# Fitting a minibinder to a Streptomyces LexA domain protein

How do you grip a surface where greasy side chains lie among charges and polar loops? Covering hydrocarbon is favorable, but stripping water from a polar group costs energy unless a new partner replaces it. That is the problem posed by this site on the LexA repressor DNA-binding domain-containing protein from Streptomyces sp. L-9-10.

All structures and binding outcomes here are predictions, with no measurements behind them.

Target: MPRGLSDEYLAFLSAVYVRVVEVGQRAPIQDLEQVTGTKQATLKGHLRAARQRGFLTKVEGKAGGQLTDKAHNILKRIQPGGTTAEDAR

Starting 90-residue binder: MSKLEKAIKIAKNFVKELKKEVGSEKVEKESNSFLEFLNIVKKKFKEKEEEEEEEELEELEEEYIIMIMLGAYMLAQHFGELDLFKKFFN

Folding the sequences together gives this model.
């Protein structure tokens, strides 16, 4: 069975991305790169996968998008923490 | 000590220092789920070490480390302690 990016990771990355965009940071992907050490191209690919797998909606009018119910359900089970994750779930 | 174990230890020490800076009760309410998450990923990674090949384990380890850093970042941002985050997670 092929193994790829986990549902837990994609759901949580999406939640953090939504929150970073909400607080008005100008370069959310660049900020996530600085926090994680993950290259921007990789993070963009991860967010694309999150949208394709139904965790994050497409952006309309703003960067980021919204978390789906699917993502919220995963985050409830793993409880990765932080008030921002709680708000953005 | 694995990279994941090191990241978990750093994250736990970060939460302890955050308690000193902000107040233990306030931080405890906001960090309990994050600390539980650290225990969950440690357990899940140990289980996967028995099942997966080294390449798959490296990818999973990287994912968990990123999630730990993101979780710690969100806590730091909530309490206005991003300088403290940078001190622990260069």
């Amino acid at each position: 069975m092929p193994r790829g990016l986990s549902d837990e990771y994609l759901a949580f990355l999406s939640a953090v991305y939504v929150r970073v965009v909400e607080v008005g940071q100008r370069a959310p992907i660049q900020d996530l790169e600085q926090v994680t050490g993950t290259k921007q191209a990789t993070l963009k690919g991860h967010l694309r996968a999150a949208r394709q797998r139904g965790f994050l909606t497409k952006v309309e009018g703003k960067a980021g998008g919204q978390l789906t119910d699917k993502a919220h359900n995963i985050l409830k089970r793993i409880q990765p923490g932080g008030t921002t994750a709680e708000d953005a779930r | 000590m694995s990279k994941l174990e090191k990241a978990i230890k750093i994250a736990k020490n970060f939460v302890k220092e955050l308690k000193k800076e902000v107040g233990s009760e306030k931080v405890e309410k906001e960090s309990n789920s994050f600390l539980e998450f650290l225990n969950i990923v440690k357990k899940k990674f140990k289980e996967k070490e028995e099942e997966e090949e080294e390449e798959e384990l490296e990818e999973l380890e990287e994912e968990y480390i990123i999630m730990i850093m993101l979780g710690a970042y969100m806590l730091a941002q909530h309490f206005g302690e991003l300088d403290l985050f940078k001190k622990f997670f260069n």

Each mutant carries one swap in the binder and is compared with the best design so far.

## M74E

Q: What does M74E do in binder helix 3?

A: Computed binding goes down sharply. Methionine touches target V16 and R19. Glutamate forms a salt bridge with R19 but loses V16, and the binder shifts. Here the ion pair apparently cannot make up for the disturbed packing.

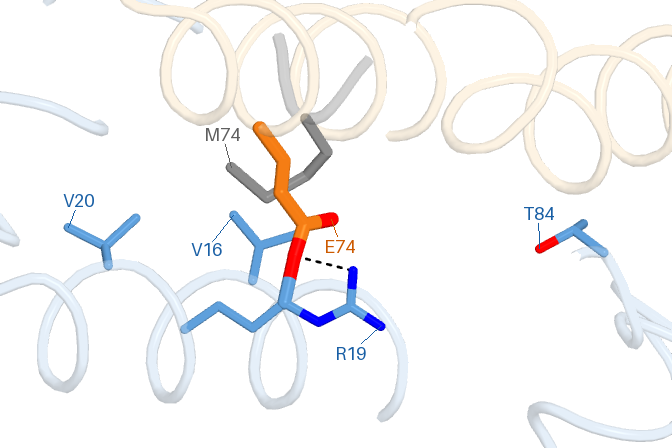
M74E, with the old side chain gray, the new one orange, and target V16, R19, V20 and T84 blue. The close-ups each come from a single predicted structure, whose polar contacts are dashed; the text follows the consensus of the predictions, so the two can differ.

## M69H

Q: How does M69H, in the same helix, fare?

A: It ranks worse. Methionine rests against target T36, whereas histidine meets V35 instead, and contacts with the target's loop around P80 rearrange. A rigid ring may fit less well than a flexible chain.

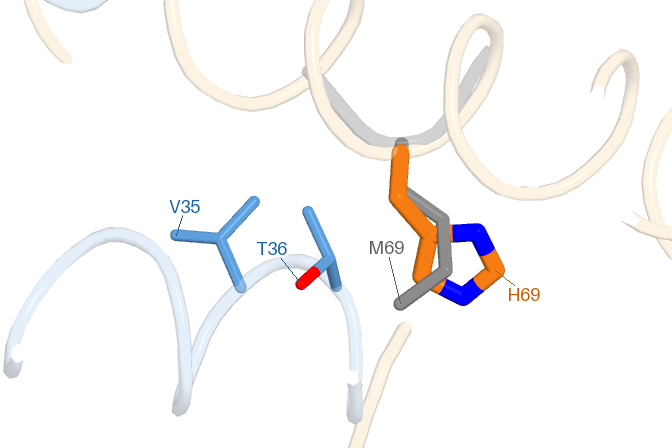
M69H with target V35 and T36.

## E63I

Q: What about E63I, earlier in helix 3?

A: Predicted binding is reduced. Glutamate touches target L5 and Y9 and hydrogen-bonds to S6, including its backbone. Isoleucine's side chain cannot make such bonds, which may explain why the binder docks differently, with I63 against target R19 and V23.

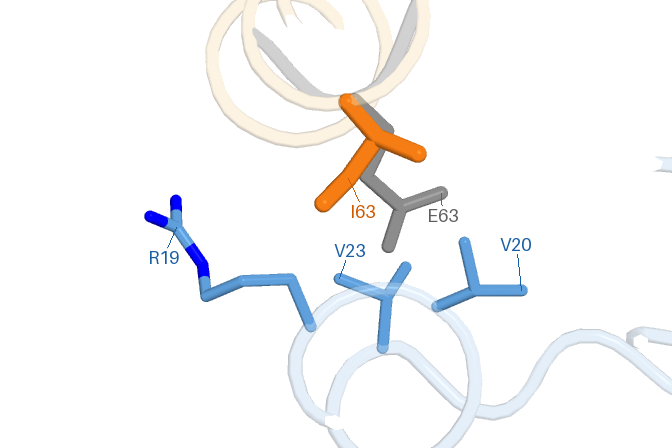
E63I with target R19, V20 and V23, the old binder overlaid on the new pose.

## L70D

Q: What happens with L70D, midway along helix 3?

A: It is predicted to be strongly deleterious. Leucine nestles among target F12, L13, V16 and T36, while the mutant has no reliable docking. Burying a short, charged side chain in this greasy patch is probably too costly.

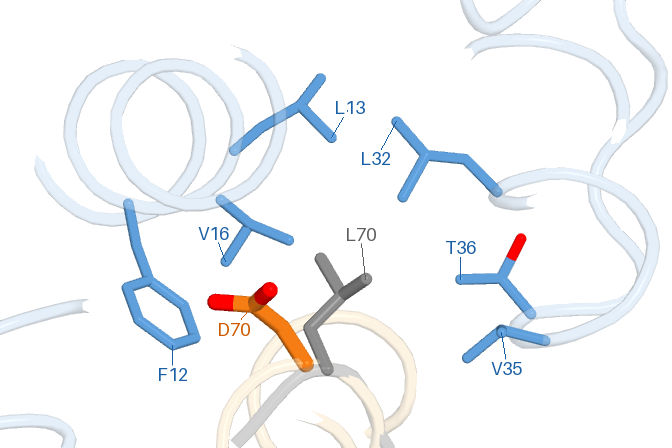
L70D overlaid on the earlier pose, with target F12, L13, V16, L32, V35 and T36.

## M67R

Q: And M67R, one turn earlier?

A: The mutant ranks far worse. Methionine lies against target E8, Y9 and F12. Arginine could in principle pair with E8, but no convincing complex emerges. Its bulky charged tip may clash with the aromatic surroundings.

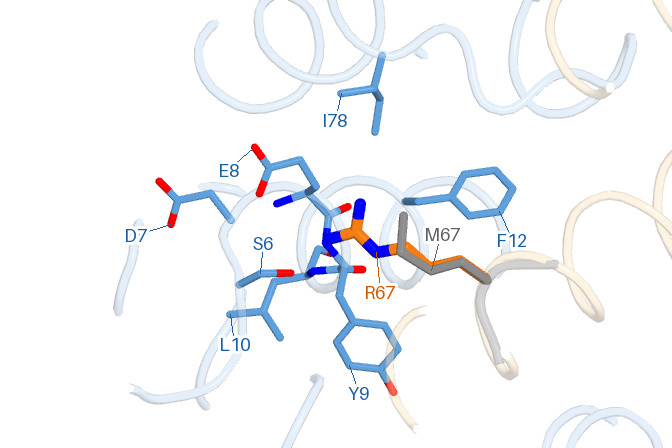
M67R overlaid on the earlier pose, with target S6, D7, E8, Y9, L10, F12 and I78.

## Y73S

Q: Does Y73S, further along helix 3, matter?

A: It is expected to reduce affinity greatly. Tyrosine covers target V35, and with serine the binder's placement becomes uncertain. Serine keeps a hydroxyl but likely lacks the ring's reach and surface.

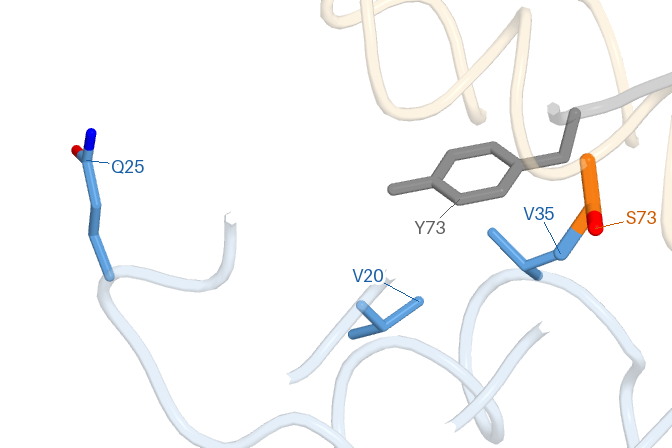
Y73S with target V20, Q25 and V35.

## M67K

Q: How does M67K compare?

A: Computed binding falls steeply, again without a dependable pose. Lysine is slimmer than arginine, yet seems no better at replacing methionine against target Y9 and F12.

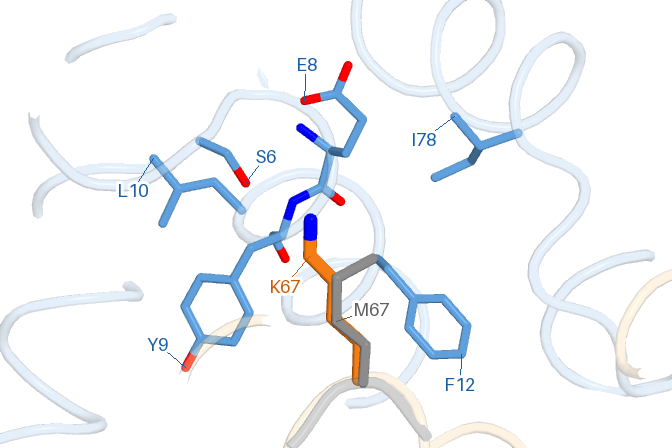
M67K overlaid on the earlier pose, with target S6, E8, Y9, L10, F12 and I78.

## M67L

Q: What does M67L do?

A: Predicted binding is greatly reduced, and the docking is unresolved. Leucine is hydrophobic, so charge cannot explain all the losses here. The space beside target E8, Y9 and F12 seems to need a side chain that is both nonpolar and unbranched.

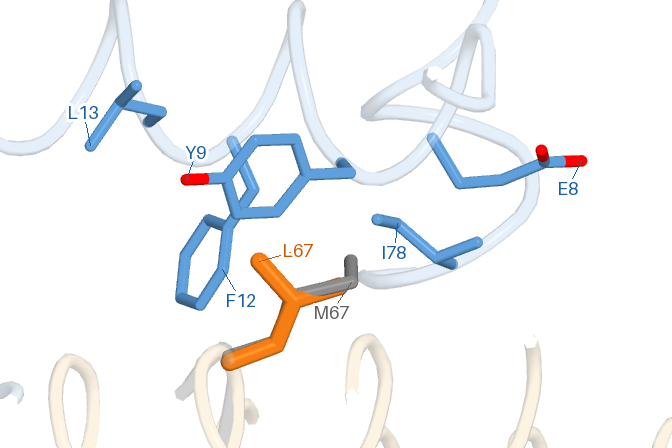
M67L with target E8, Y9, F12, L13 and I78.

## Q77R

Q: What comes of Q77R, late in helix 3?

A: Computed binding goes up substantially. Glutamine only grazes target V23, while the longer arginine hydrogen-bonds to target Q25. Binder F37 also moves from target P80 to I78, binder I40 gains both, and binder L75 leaves target G82. Extra reach and repacking may each contribute. This becomes the best design so far.

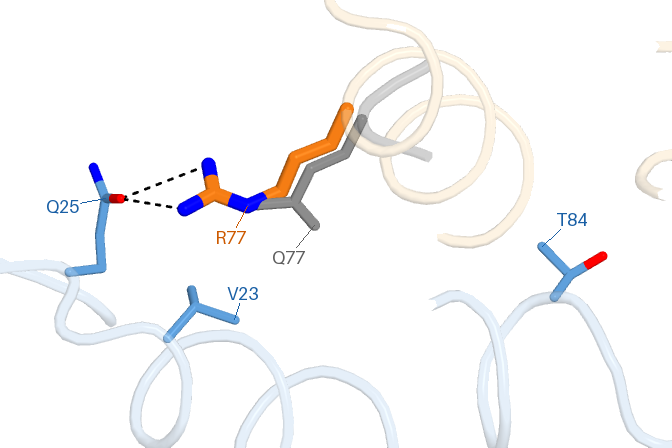
Q77R with target V23, Q25 and T84.

## E63P

Q: How does E63P fare in the design carrying R77?

A: It ranks far worse. The hydrogen bonds to target S6 vanish, and the binder adopts another pose, with proline against target V20 and V23. Like isoleucine, proline lacks a polar tip, and it may also strain the helix.

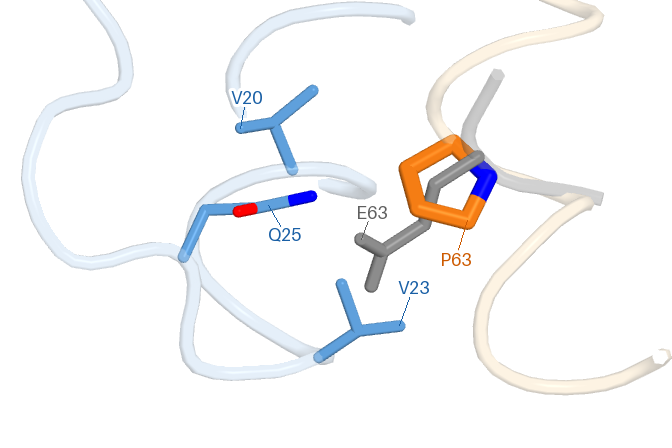
E63P with target V20, V23 and Q25, the old binder overlaid on the new pose.

## E63Q

Q: What about E63Q?

A: Predicted binding is improved. Glutamine keeps glutamate's contacts with target L5, Y9 and S6 and adds a hydrogen bond to the G4 backbone, plausibly because an amide can donate as well as accept. Binder R77 now touches target Q25 without hydrogen-bonding. The best design so far now carries Q77R+E63Q.

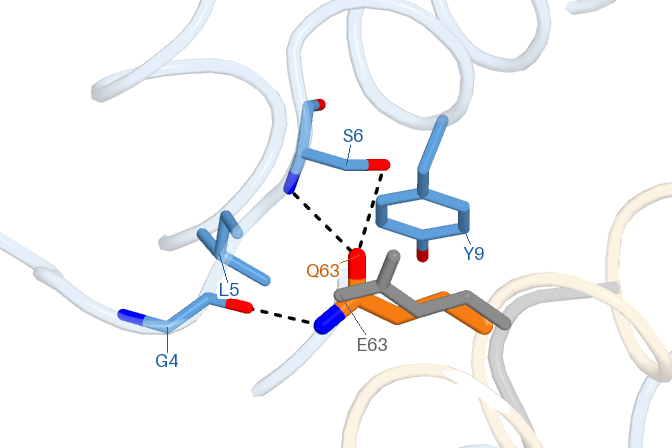
E63Q with target G4, L5, S6 and Y9.

## E21R

Q: What does E21R do in binder helix 1?

A: Predicted binding is essentially unchanged. Neither side chain makes lasting contact with the target. Binder R77 regains its hydrogen bond to target Q25 with no evident benefit, and the swap is not kept.

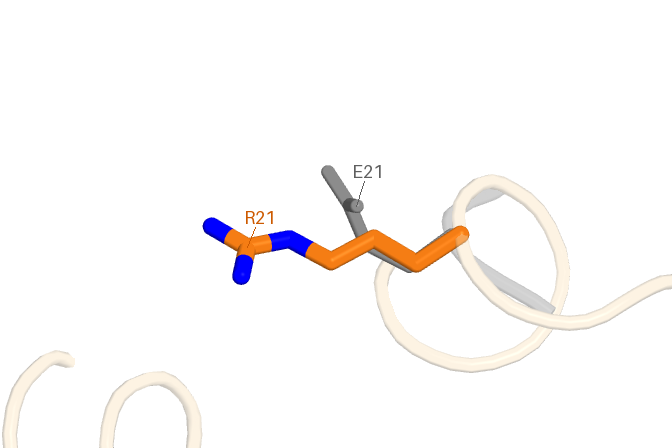
E21R, with no target residue near enough to draw.

## I66Y

Q: How does I66Y, back in helix 3, turn out?

A: Computed binding drops heavily. Isoleucine sits against target Y9 and T36, whereas the tyrosine mutant has no trustworthy placement. The ring is probably too large for that space.

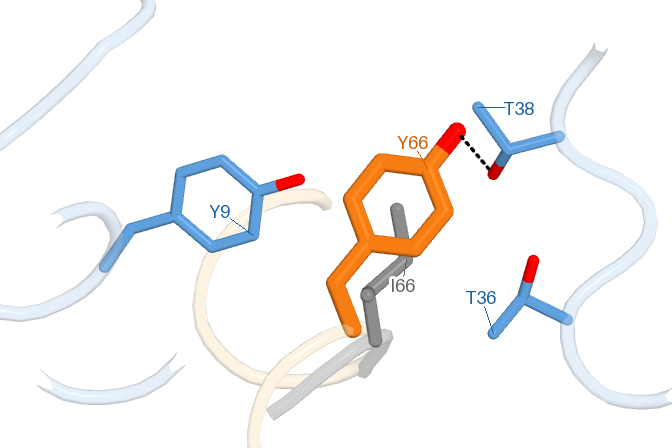
I66Y with target Y9, T36 and T38.

## M69K

Q: What follows from M69K?

A: It is predicted to be neutral. Lysine preserves methionine's contact with target T36, which histidine lost. Its flexible stem may stand in for methionine while its charge stays in water. M69 stays.

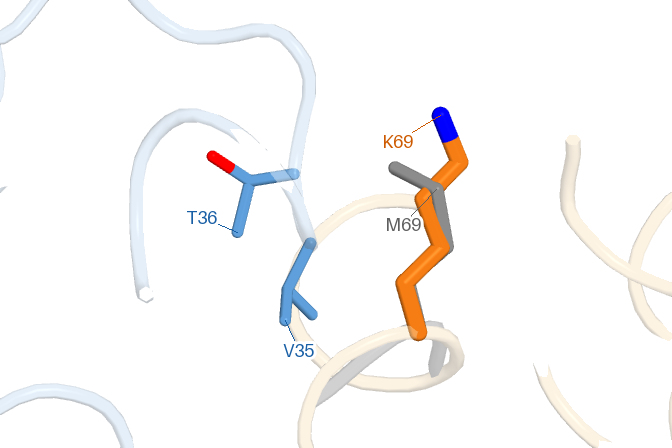
M69K with target V35 and T36.

## M74E with R77 and Q63

Q: What does M74E do in this background?

A: It ranks about the same. Methionine here touches target V16, R19 and T84. Glutamate loses T84 and again forms a salt bridge with R19, but this time retains V16. Binder R77 loses target Q25. The two retained swaps may steady the pose, though their roles cannot be separated. M74 stays.

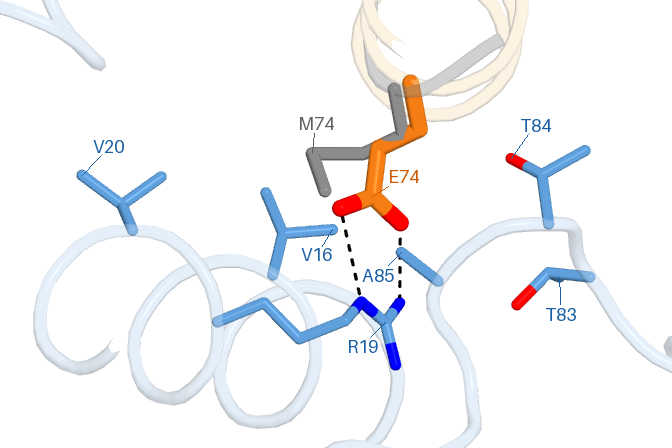
M74E with target V16, R19, V20, T83, T84 and A85.

## S33L

Q: What does S33L do in binder helix 2?

A: Predicted binding hardly moves. Serine skims target G81, G82 and T83, while leucine rests on G81. Glycine offers little surface to bury, which may be why. The swap is not kept.

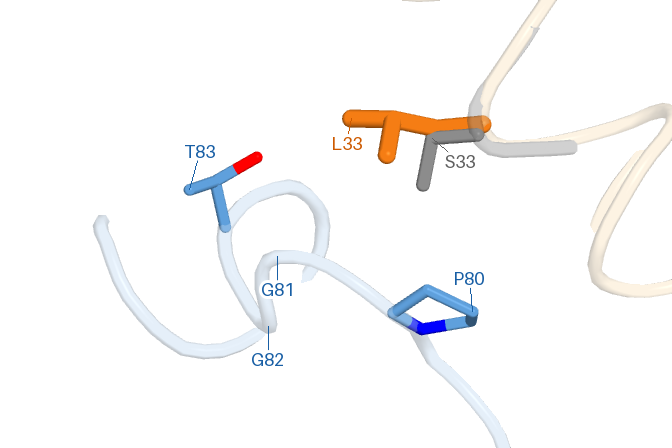
S33L with target P80, G81, G82 and T83.

## The resulting design

The best design overall is Q77R+E63Q, which ranks far better than the start and has a confidently predicted interface.

Final sequence: MSKLEKAIKIAKNFVKELKKEVGSEKVEKESNSFLEFLNIVKKKFKEKEEEEEEEELEELEEQYIIMIMLGAYMLARHFGELDLFKKFFN

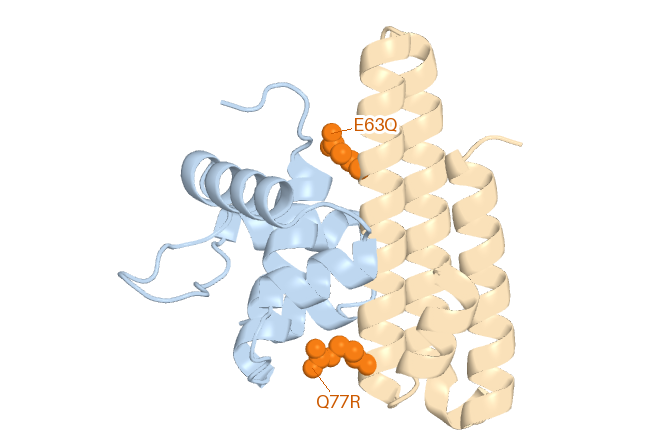
The final complex, with the target pale blue, the binder pale orange and the changed side chains as orange spheres.

## What this target wants

The predictions favor a closely fitted hydrophobic face on binder helix 3: compact I66 against target Y9 and T36, unbranched M67 against Y9 and F12, L70 among F12, L13 and V16, and a large side chain like Y73 over V35.

At either end, they favor polar side chains with reach: binder Q63 for the target's G4–S6 loop and R77 for Q25. Binder F37 and I40 cover target I78, and binder K44 pairs with target E8, though no swap tests these.

Binder position 69 accepts flexible methionine or lysine. Position 74 tolerates glutamate only in the improved background, with no predicted gain, and the swaps at 21 and 33 make little difference.

The predictions argue against charge at binder positions 67 and 70, branching at 67, the rings tried at 66 and 69, shrinking 73, and removing the hydrogen-bonding tip at 63.